Scientist: The surface in question is a stretch of strands, loops and short helices on UPF0179 protein PF1381, mixing nonpolar side chains with charged ones.

The target sequence is: MVITLVGEKLAKPGVEFIYYGPAEPCKSCRLARVCTGNLEPGRRYKIIKVRNMEYPCLLHEGKVRVVEVVEPAIDVIIEPRYAVAGSKITLKFVECDDPEKVDLVRPEGLFEGDVVKILEIIGDIECNGRKYKIAKVIRENTQK

The 64-residue minibinder starts as: NEREREIERFVRNYVPRFIKEGFSPNSPKVLKLRREMEEEAYLLLSHADMREVYRRIYERLKRQ

Modelled complex:
């Protein structure tokens, strides 16, 4: 669980967002440690609690609100031979150029080489004549 | 509605660039363009909003 800031219109439990790293104005913002310092660039976060603190934001001329977030489970397609619920795998994205499947081929919040636990196999999918499994995965904690 | 207006603003602004570069999830140029759009949308759009932006962009590319 991590404390961070999101735009006040996004500050609802269950909402997910991607942290992309600090924009240039955010690097000089007095809130930068809370807003950007607790998150990894490229990771997806899910809001689990909204706190009653809000501040002006230089980036969007609006307000940001303090929230508690976690990394959520993410759906990704994988090779069927690895598709075992409860197992851990090192993630490798499949070769699929179908633009309609981009969110499953390269889901935001995961990178190749991540160790993920397969929580559930939720379906089958076909791309370029090959069959794959849709897995709900969660990134395993890594010490830094 | 404000969410709908933001989604359409991003779609309108980025469709011409995706027409030029394509939409392949494996293209380095497309990935760079997606990152640029995503950085602009940070703190404004949720992940679900961004997925809707991408869906609308793809639909417009199909009409090309």
């Amino acid at each position: 669980m991590v404390i961070t800031l999101v735009g006040e219109k996004l500050a609802k439990p269950g909402v997910e967002f991607i942290y992309y790293g600090p924009a240039e104005p955010c690097k000089s913002c007095r809130l930068a440690r809370v807003c950007t310092g607790n998150l990894e660039p490229g990771r997806r976060y899910k809001i689990i609690k909204v706190r009653n603190m809000e501040y002006p934001c230089l980036l969007h001329e609006g307000k940001v609100r303090v929230v508690e977030v976690v990394e959520p489970a993410i759906d990704v397609i994988i090779e069927p031979r690895y598709a075992v619920a409860g197992s851990k795998i090192t993630l490798k994205f499949v070769e699929c150029d179908d633009p309609e499947k981009v969110d499953l081929v390269r889901p935001e919040g995961l990178f190749e080489g991540d160790v993920v636990k397969i929580l559930e196999i939720i379906g089958d999918i076909e791309c370029n004549g090959r069959k794959y499994k849709i897995a709900k995965v969660i990134r395993e904690n890594t010490q830094k | 509605n404000e969410r709908e207006r933001e989604i359409e603003r991003f779609v309108r602004n980025y469709v011409p660039r995706f027409i030029k570069e394509g939409f392949s999830p494996n293209s380095p140029k497309v990935l760079k363009l997606r990152r640029e759009m995503e950085e602009e949308a940070y703190l404004l759009l949720s992940h679900a909003d961004m997925r809707e932006v991408y869906r609308r962009i793809y639909e417009r590319l199909k009409r090309q």

Colleague: Every structure and binding outcome here is computed, and none is measured in an experiment. The starting design has no reliably predicted placement on the target, so we cannot say what its residues touch.

Scientist: What happens with the binder swaps E2K, in helix 1, and P25Y, in a loop?

Colleague: The predicted effect is negative, so the start remains the current lead. One swap reverses a charge and the other removes a rigid proline, but the variant has no dependable contacts to explain the result.

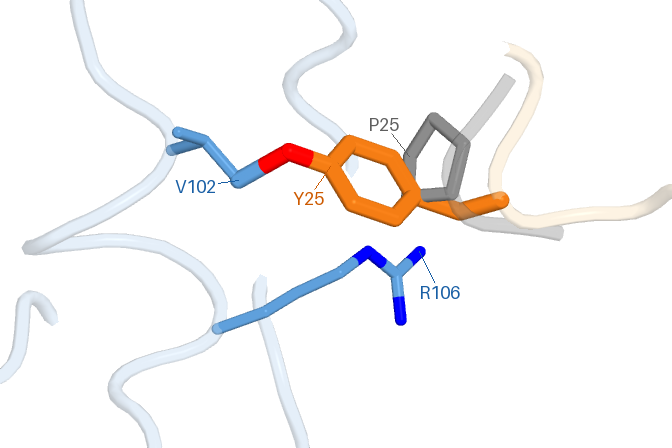
An overlay shows P25Y near target V102 and R106, with the old side chain gray, the new one orange and target residues blue. The close-ups each come from a single predicted structure, whose polar contacts are dashed; the text goes by what most predictions agree on, which may be fewer bonds.

Scientist: And L43I in a loop, with D49W in helix 3?

Colleague: That is a poorer predicted binder. Its placement is also uncertain, so the cause is unclear.

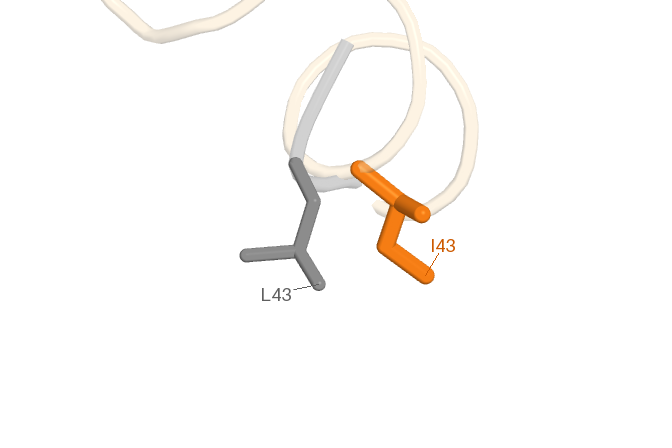
An overlay shows L43I, with no target residue near enough to draw.

Scientist: How about F23M in a loop and E39K in helix 2?

Colleague: The predicted effect is neutral. Giving up an aromatic ring and reversing a charge leaves the pose unresolved, and neither swap is kept.

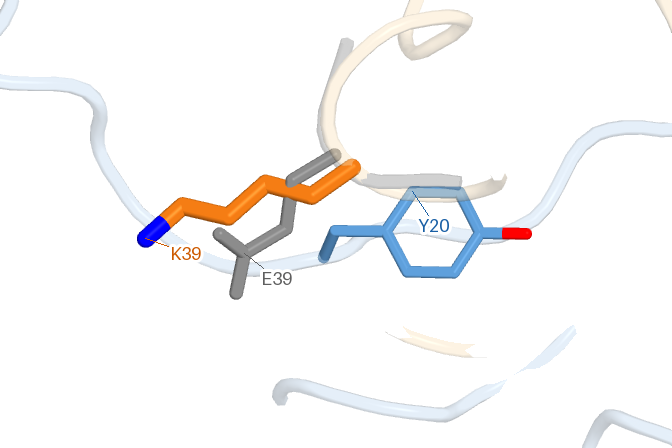
E39K is shown with target Y20.

Scientist: What of E38M in helix 2, with Y42L in the following loop?

Colleague: Predicted binding is about the same. Both new side chains are nonpolar, but no trustworthy interface emerges.

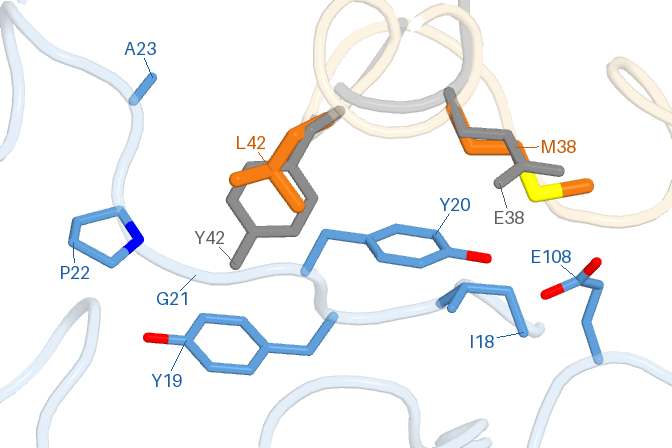
Y42L and E38M are shown with target I18, Y19, Y20 and E108.

Scientist: Suppose helix 2 takes a positive charge through E38R, alongside the loop swap L45I?

Colleague: Again there is no appreciable predicted change, and no settled pose. The start is still the current lead.

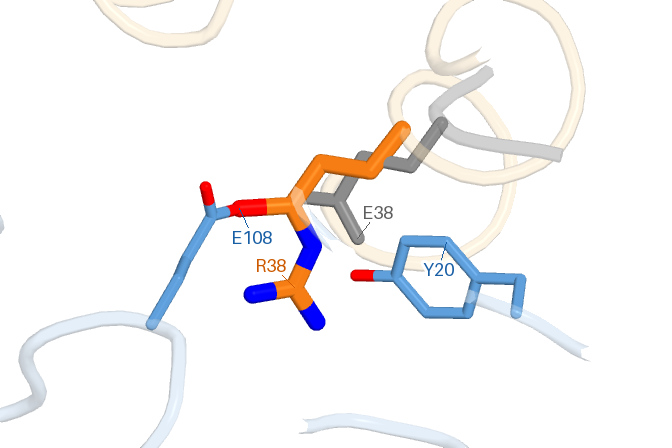
E38R is shown with target Y20 and E108.

Scientist: What about L43N in that loop, with H47L in helix 3?

Colleague: This is a far better predicted binder and becomes the current lead, now with a defined pose. Binder N43 rests against target V6 and H60 and hydrogen-bonds to the backbone of G7. Binder L47 lies against target E16, R44 and E108, forming a backbone-to-backbone hydrogen bond with E16. Asparagine offers a polar group that neither leucine nor isoleucine has, while the new leucine may suit the carbon stems of those charged side chains. Either swap or both could be responsible.

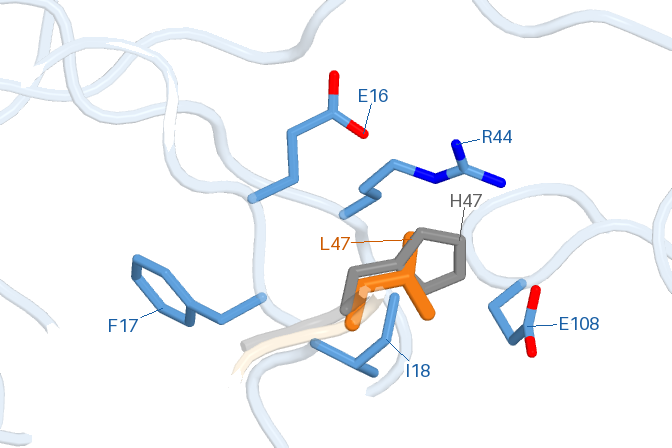
H47L is shown with target E16, I18, R44 and E108.

Scientist: From there, what do E2K and Y42S do?

Colleague: Binder E2 forms a salt bridge with target K9, and binder Y42 lies against target Y19 and Y20. The predicted effect is strongly negative, and the pose becomes uncertain. Lysine may repel target K9, and serine is probably too small to replace the ring.

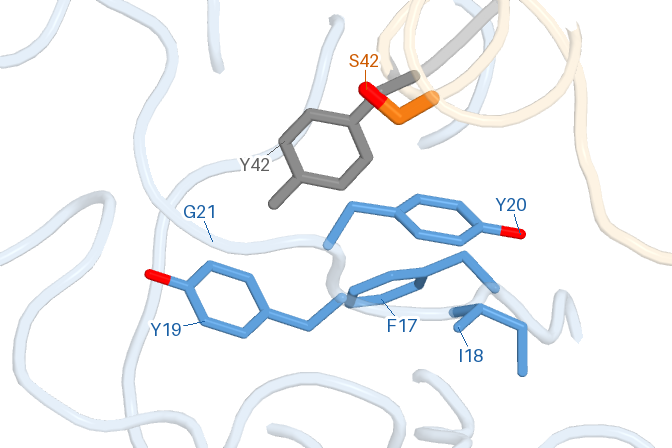
An overlay shows Y42S with target F17, Y19 and Y20.

Scientist: And the neighbouring loop swaps L45M and S46F?

Colleague: Binder L45 only grazes target L10, while S46 brushes target L10, V15 and E16. The variant is a much poorer predicted binder, with no reliable placement. Light contact need not mean spare room: phenylalanine may crowd this spot, or either swap may disturb the loop.

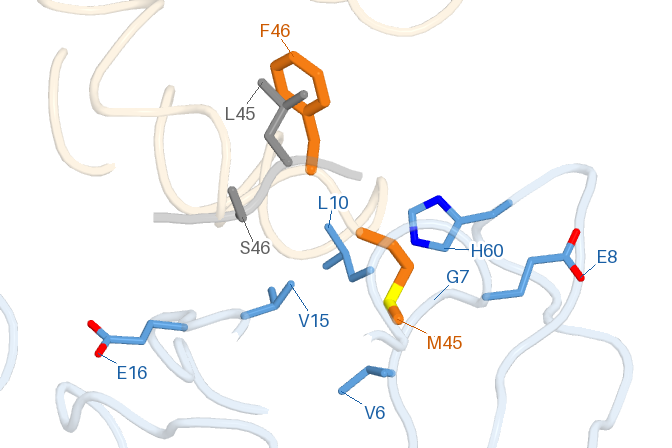
An overlay shows L45M and S46F with target L10, V15 and E16.

Scientist: What if helix 2 takes E38F and E39Q?

Colleague: Both glutamates touch target Y20, and binder E38 hydrogen-bonds to it. The predicted effect is positive, making this the current lead. Both new residues still meet target Y20, and F38 also reaches target E108. Elsewhere, binder R34 gains a salt bridge to target D103, binder S24 a hydrogen bond to target D97, and binder P25 contact with target P99. Aromatic packing and less negative charge near an acidic surface plausibly help, though the swaps cannot be separated.

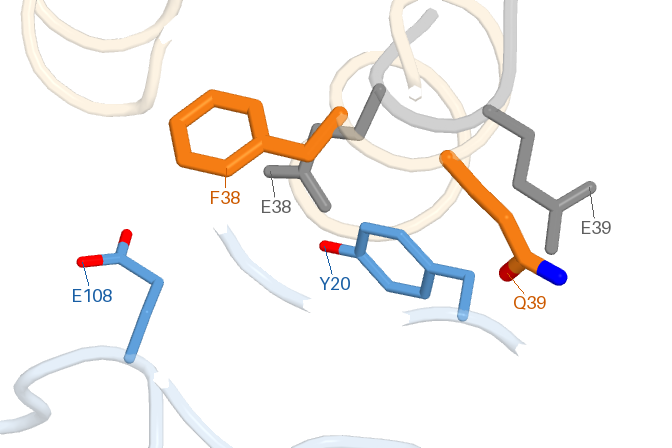
E38F and E39Q are shown with target Y20 and E108.

Scientist: How do N26S in a loop and Y58L in helix 3 fare?

Colleague: Binder N26 hydrogen-bonds to the backbone of target C96, and binder Y58 covers target P99 and E100. Predicted binding is essentially unchanged, so the current lead stays. Serine bonds to target D97 instead, and leucine keeps the tyrosine's partners. Binder P25 loses contact with target V102 and its backbone bond to target R106, so gains and losses may cancel.

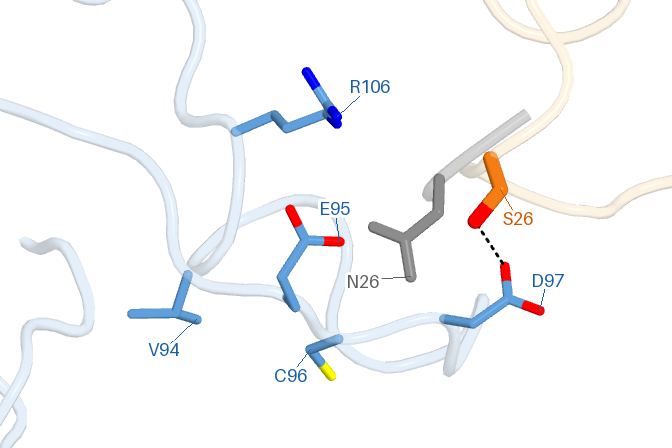
N26S is shown with target C96, D97 and R106.

Scientist: What about N26F, with K62W in helix 3?

Colleague: Binder N26 has that bond to target C96, and binder K62 forms a salt bridge with target E100. A far poorer predicted binder results. Phenylalanine touches target D97, D98, V102 and R106, tryptophan finds no lasting partner, and binder S24 loses its bond to target D97. Added bulk apparently fails to repay the lost polar interactions.

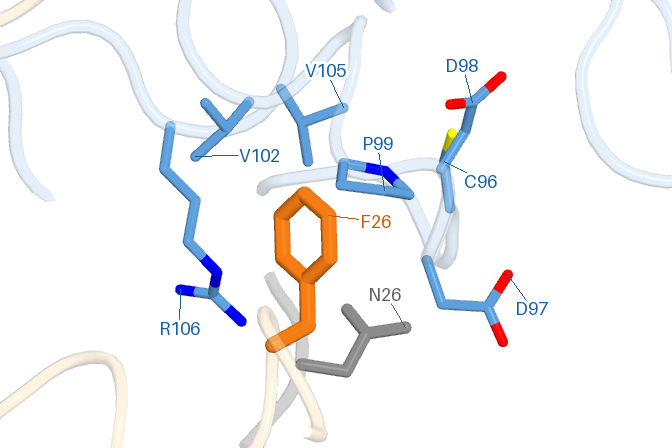
N26F is shown with target C96, D97, D98, V102 and R106.

Scientist: And R34M with Q39L, both in helix 2?

Colleague: Binder R34 leans on target V102 and forms salt bridges with D103 and E108, while binder Q39 touches target Y20. The predicted effect is sharply negative, leaving no dependable pose. Methionine cannot pair with those acids, a likely cause, although Q39L may contribute.

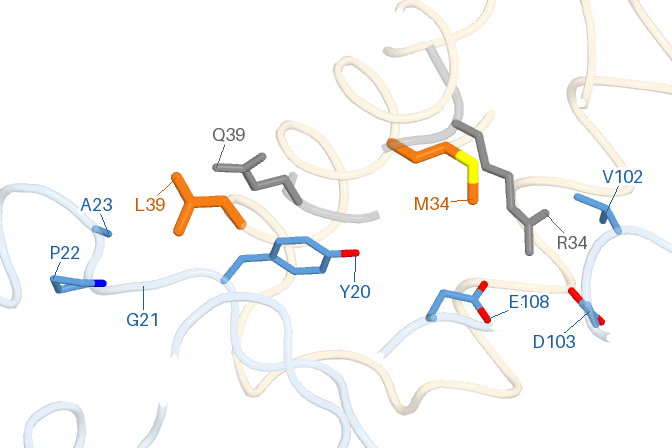
Q39L and R34M are shown with target Y20, V102, D103 and E108.

Scientist: What comes of P25A in the loop and Y54F in helix 3?

Colleague: Binder P25 touches target D97, D98, P99 and V102, and its backbone bonds to R106. Binder Y54 also meets target V102. This is a better predicted binder and becomes the current lead. Alanine keeps target D97, V102 and the backbone bond, while F54 has no persistent target contact. Binder N26, F38 and Y42 gain packing against target D97, I18 and F17, respectively, although the binder's S24 hydrogen bond and K62 salt bridge disappear. The pair may let the binder settle more snugly.

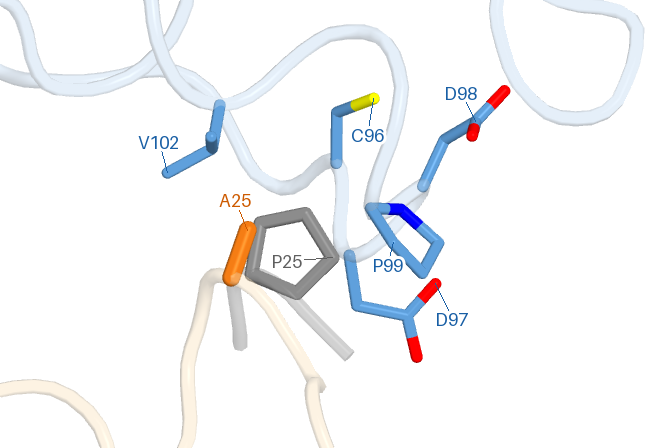
P25A is shown with target D97, D98, P99 and V102.

Scientist: How about I19R in helix 1, together with Y58L?

Colleague: Binder I19 has no regular target partner, and Y58 covers target P99 and E100. The predicted effect is negative. Arginine finds no partner either and leucine keeps both, but despite some new contacts elsewhere, binder A25 loses its bond to target R106, and binder F23 and F38 lose target P99 and I18. Since Y58L appears earlier in a neutral pair, I19R may be acting indirectly, but that is unproven.

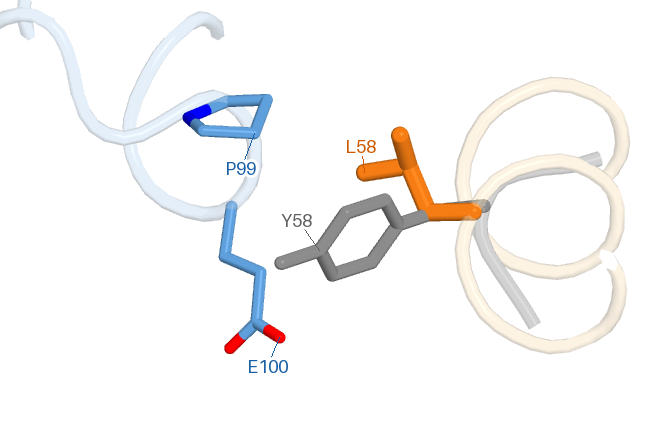
Y58L is shown with target P99 and E100.

Scientist: What do the loop swaps F23L and S46D give?

Colleague: Binder F23 sits on target P99, and S46 skims target L10, V15 and E16. The variant is a poorer predicted binder. Leucine retains target P99, aspartate meets target V15, and binder N43 gains a hydrogen bond to target H60, so the contacts do not readily explain it. An acid near target E16 may be unwelcome.

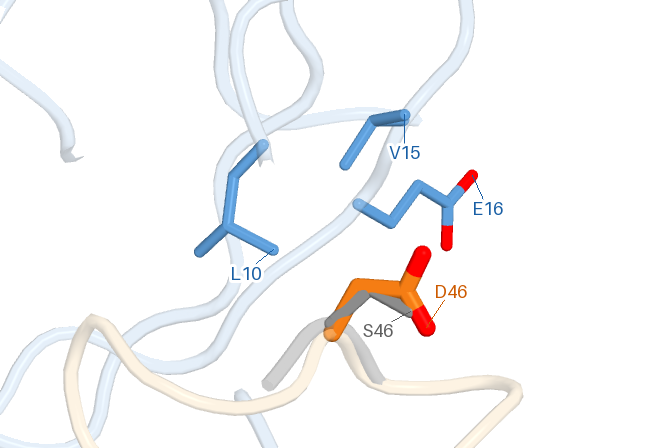
S46D is shown with target L10, V15 and E16.

Scientist: And S46D paired with Y42R?

Colleague: Beside the light contacts of S46, binder Y42 lies against target F17 and Y19 and hydrogen-bonds to the backbone of target C35. Here the predicted effect is negative. Aspartate again meets target V15, while R42 touches target A23 and bonds to the G21 backbone and, through its own backbone, to H60. These may not replace the aromatic packing, though S46D could also be responsible.

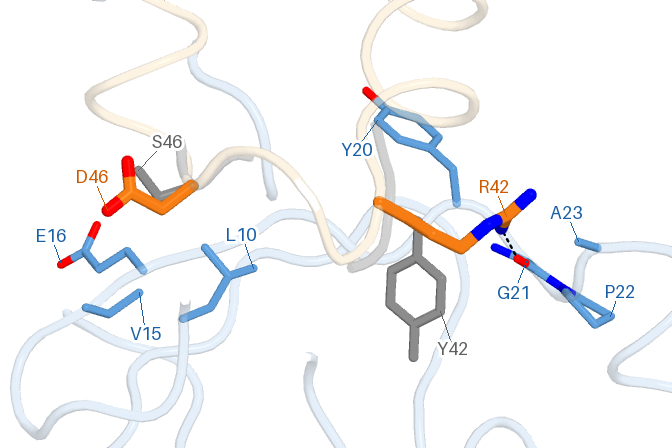
Y42R and S46D are shown with target V15, E16, G21 and A23.

Scientist: What happens with N26S and L47E?

Colleague: Binder N26 bonds to target C96 and touches D97. Binder L47 lies against target E16, I18 and R44. The predicted effect is large and negative. Serine makes only glancing contact with target D97 and R106. Glutamate keeps the leucine's contacts and adds a salt bridge to target R44, but sits near the like-charged E16, and binder R51 loses its salt bridge to target D103. Repulsion and the cost of burying charge may outweigh the new pairing.

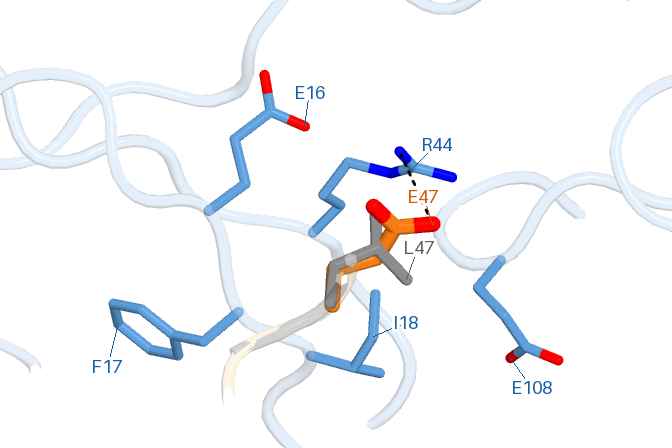
L47E is shown with target E16, I18 and R44.

Scientist: How about Y42M, with R51N in helix 3?

Colleague: Binder Y42 meets target F17, Y19 and C35, and binder R51 pairs with target D103 despite lying near the positive R44. This is a much poorer predicted binder whose placement is unresolved. Losing the ring, the salt bridge or both could account for it.

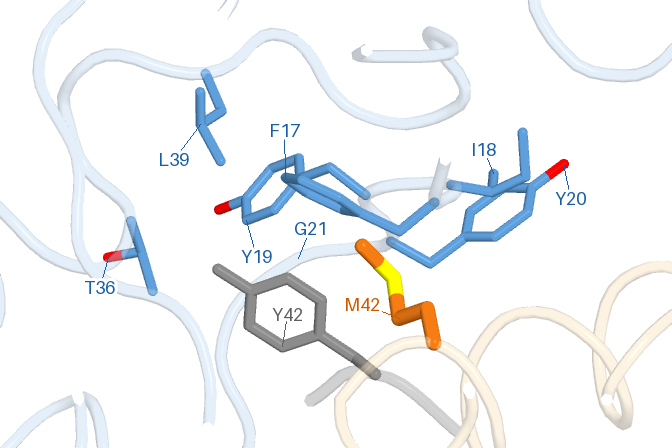
An overlay shows Y42M with target F17, Y19 and Y20.

Scientist: And R34M with the loop swap L44V?

Colleague: Binder R34 bridges target D103 and E108, and binder L44 rests on target H60. The predicted effect is strongly negative, with no reliable pose. Both variants containing R34M fare this way, which points toward the arginine without isolating it. The shorter valine may also fall short of target H60.

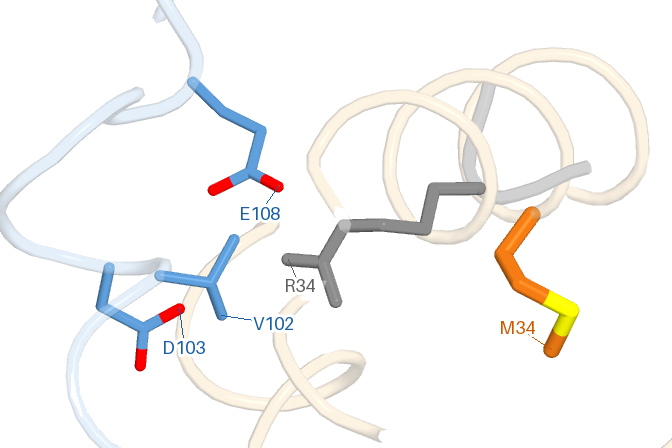
An overlay shows R34M with target V102, D103 and E108.

Scientist: Which design comes out best overall?

Colleague: The one carrying P25A, E38F, E39Q, L43N, H47L and Y54F. It is a far better predicted binder than the start, with a confidently modelled interface.

Its sequence is: NEREREIERFVRNYVPRFIKEGFSANSPKVLKLRREMFQEAYNLLSLADMREVFRRIYERLKRQ

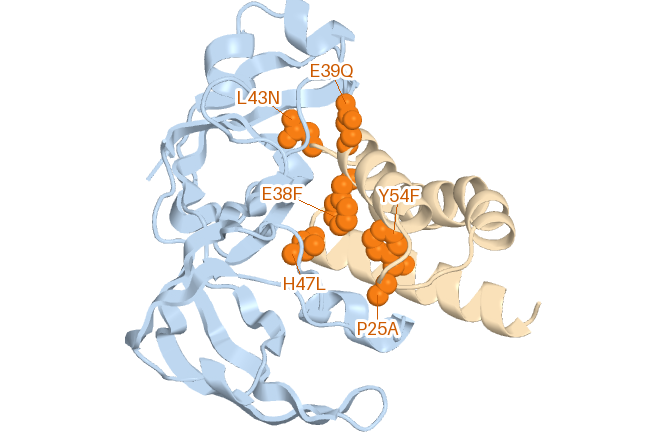
The whole final complex shows the target in pale blue, the binder in pale orange and side chains that differ from the start as orange spheres.

Scientist: So what does this target want from a binder?

Colleague: The swaps come in pairs, so individual preferences are inferences. Along the target's strands, the predictions favor asparagine at binder position 43 to bond with the target G7 backbone, leucine at 47 against target E16, I18 and R44, and aromatic rings at 38 and 42 against target F17 through Y20, with neutral glutamine at 39. They favor arginines at binder 34 and 51 facing the acidic patch of target D103 and E108, and an acid at 2 facing target K9. Near target C96 and D97, they favor a small residue at binder 25 and a small hydrogen-bonding one at 26. They argue against bulky rings at binder 26 or 46, acids at 46 or 47 near target E16, and giving up the binder's Y42 or those two arginines.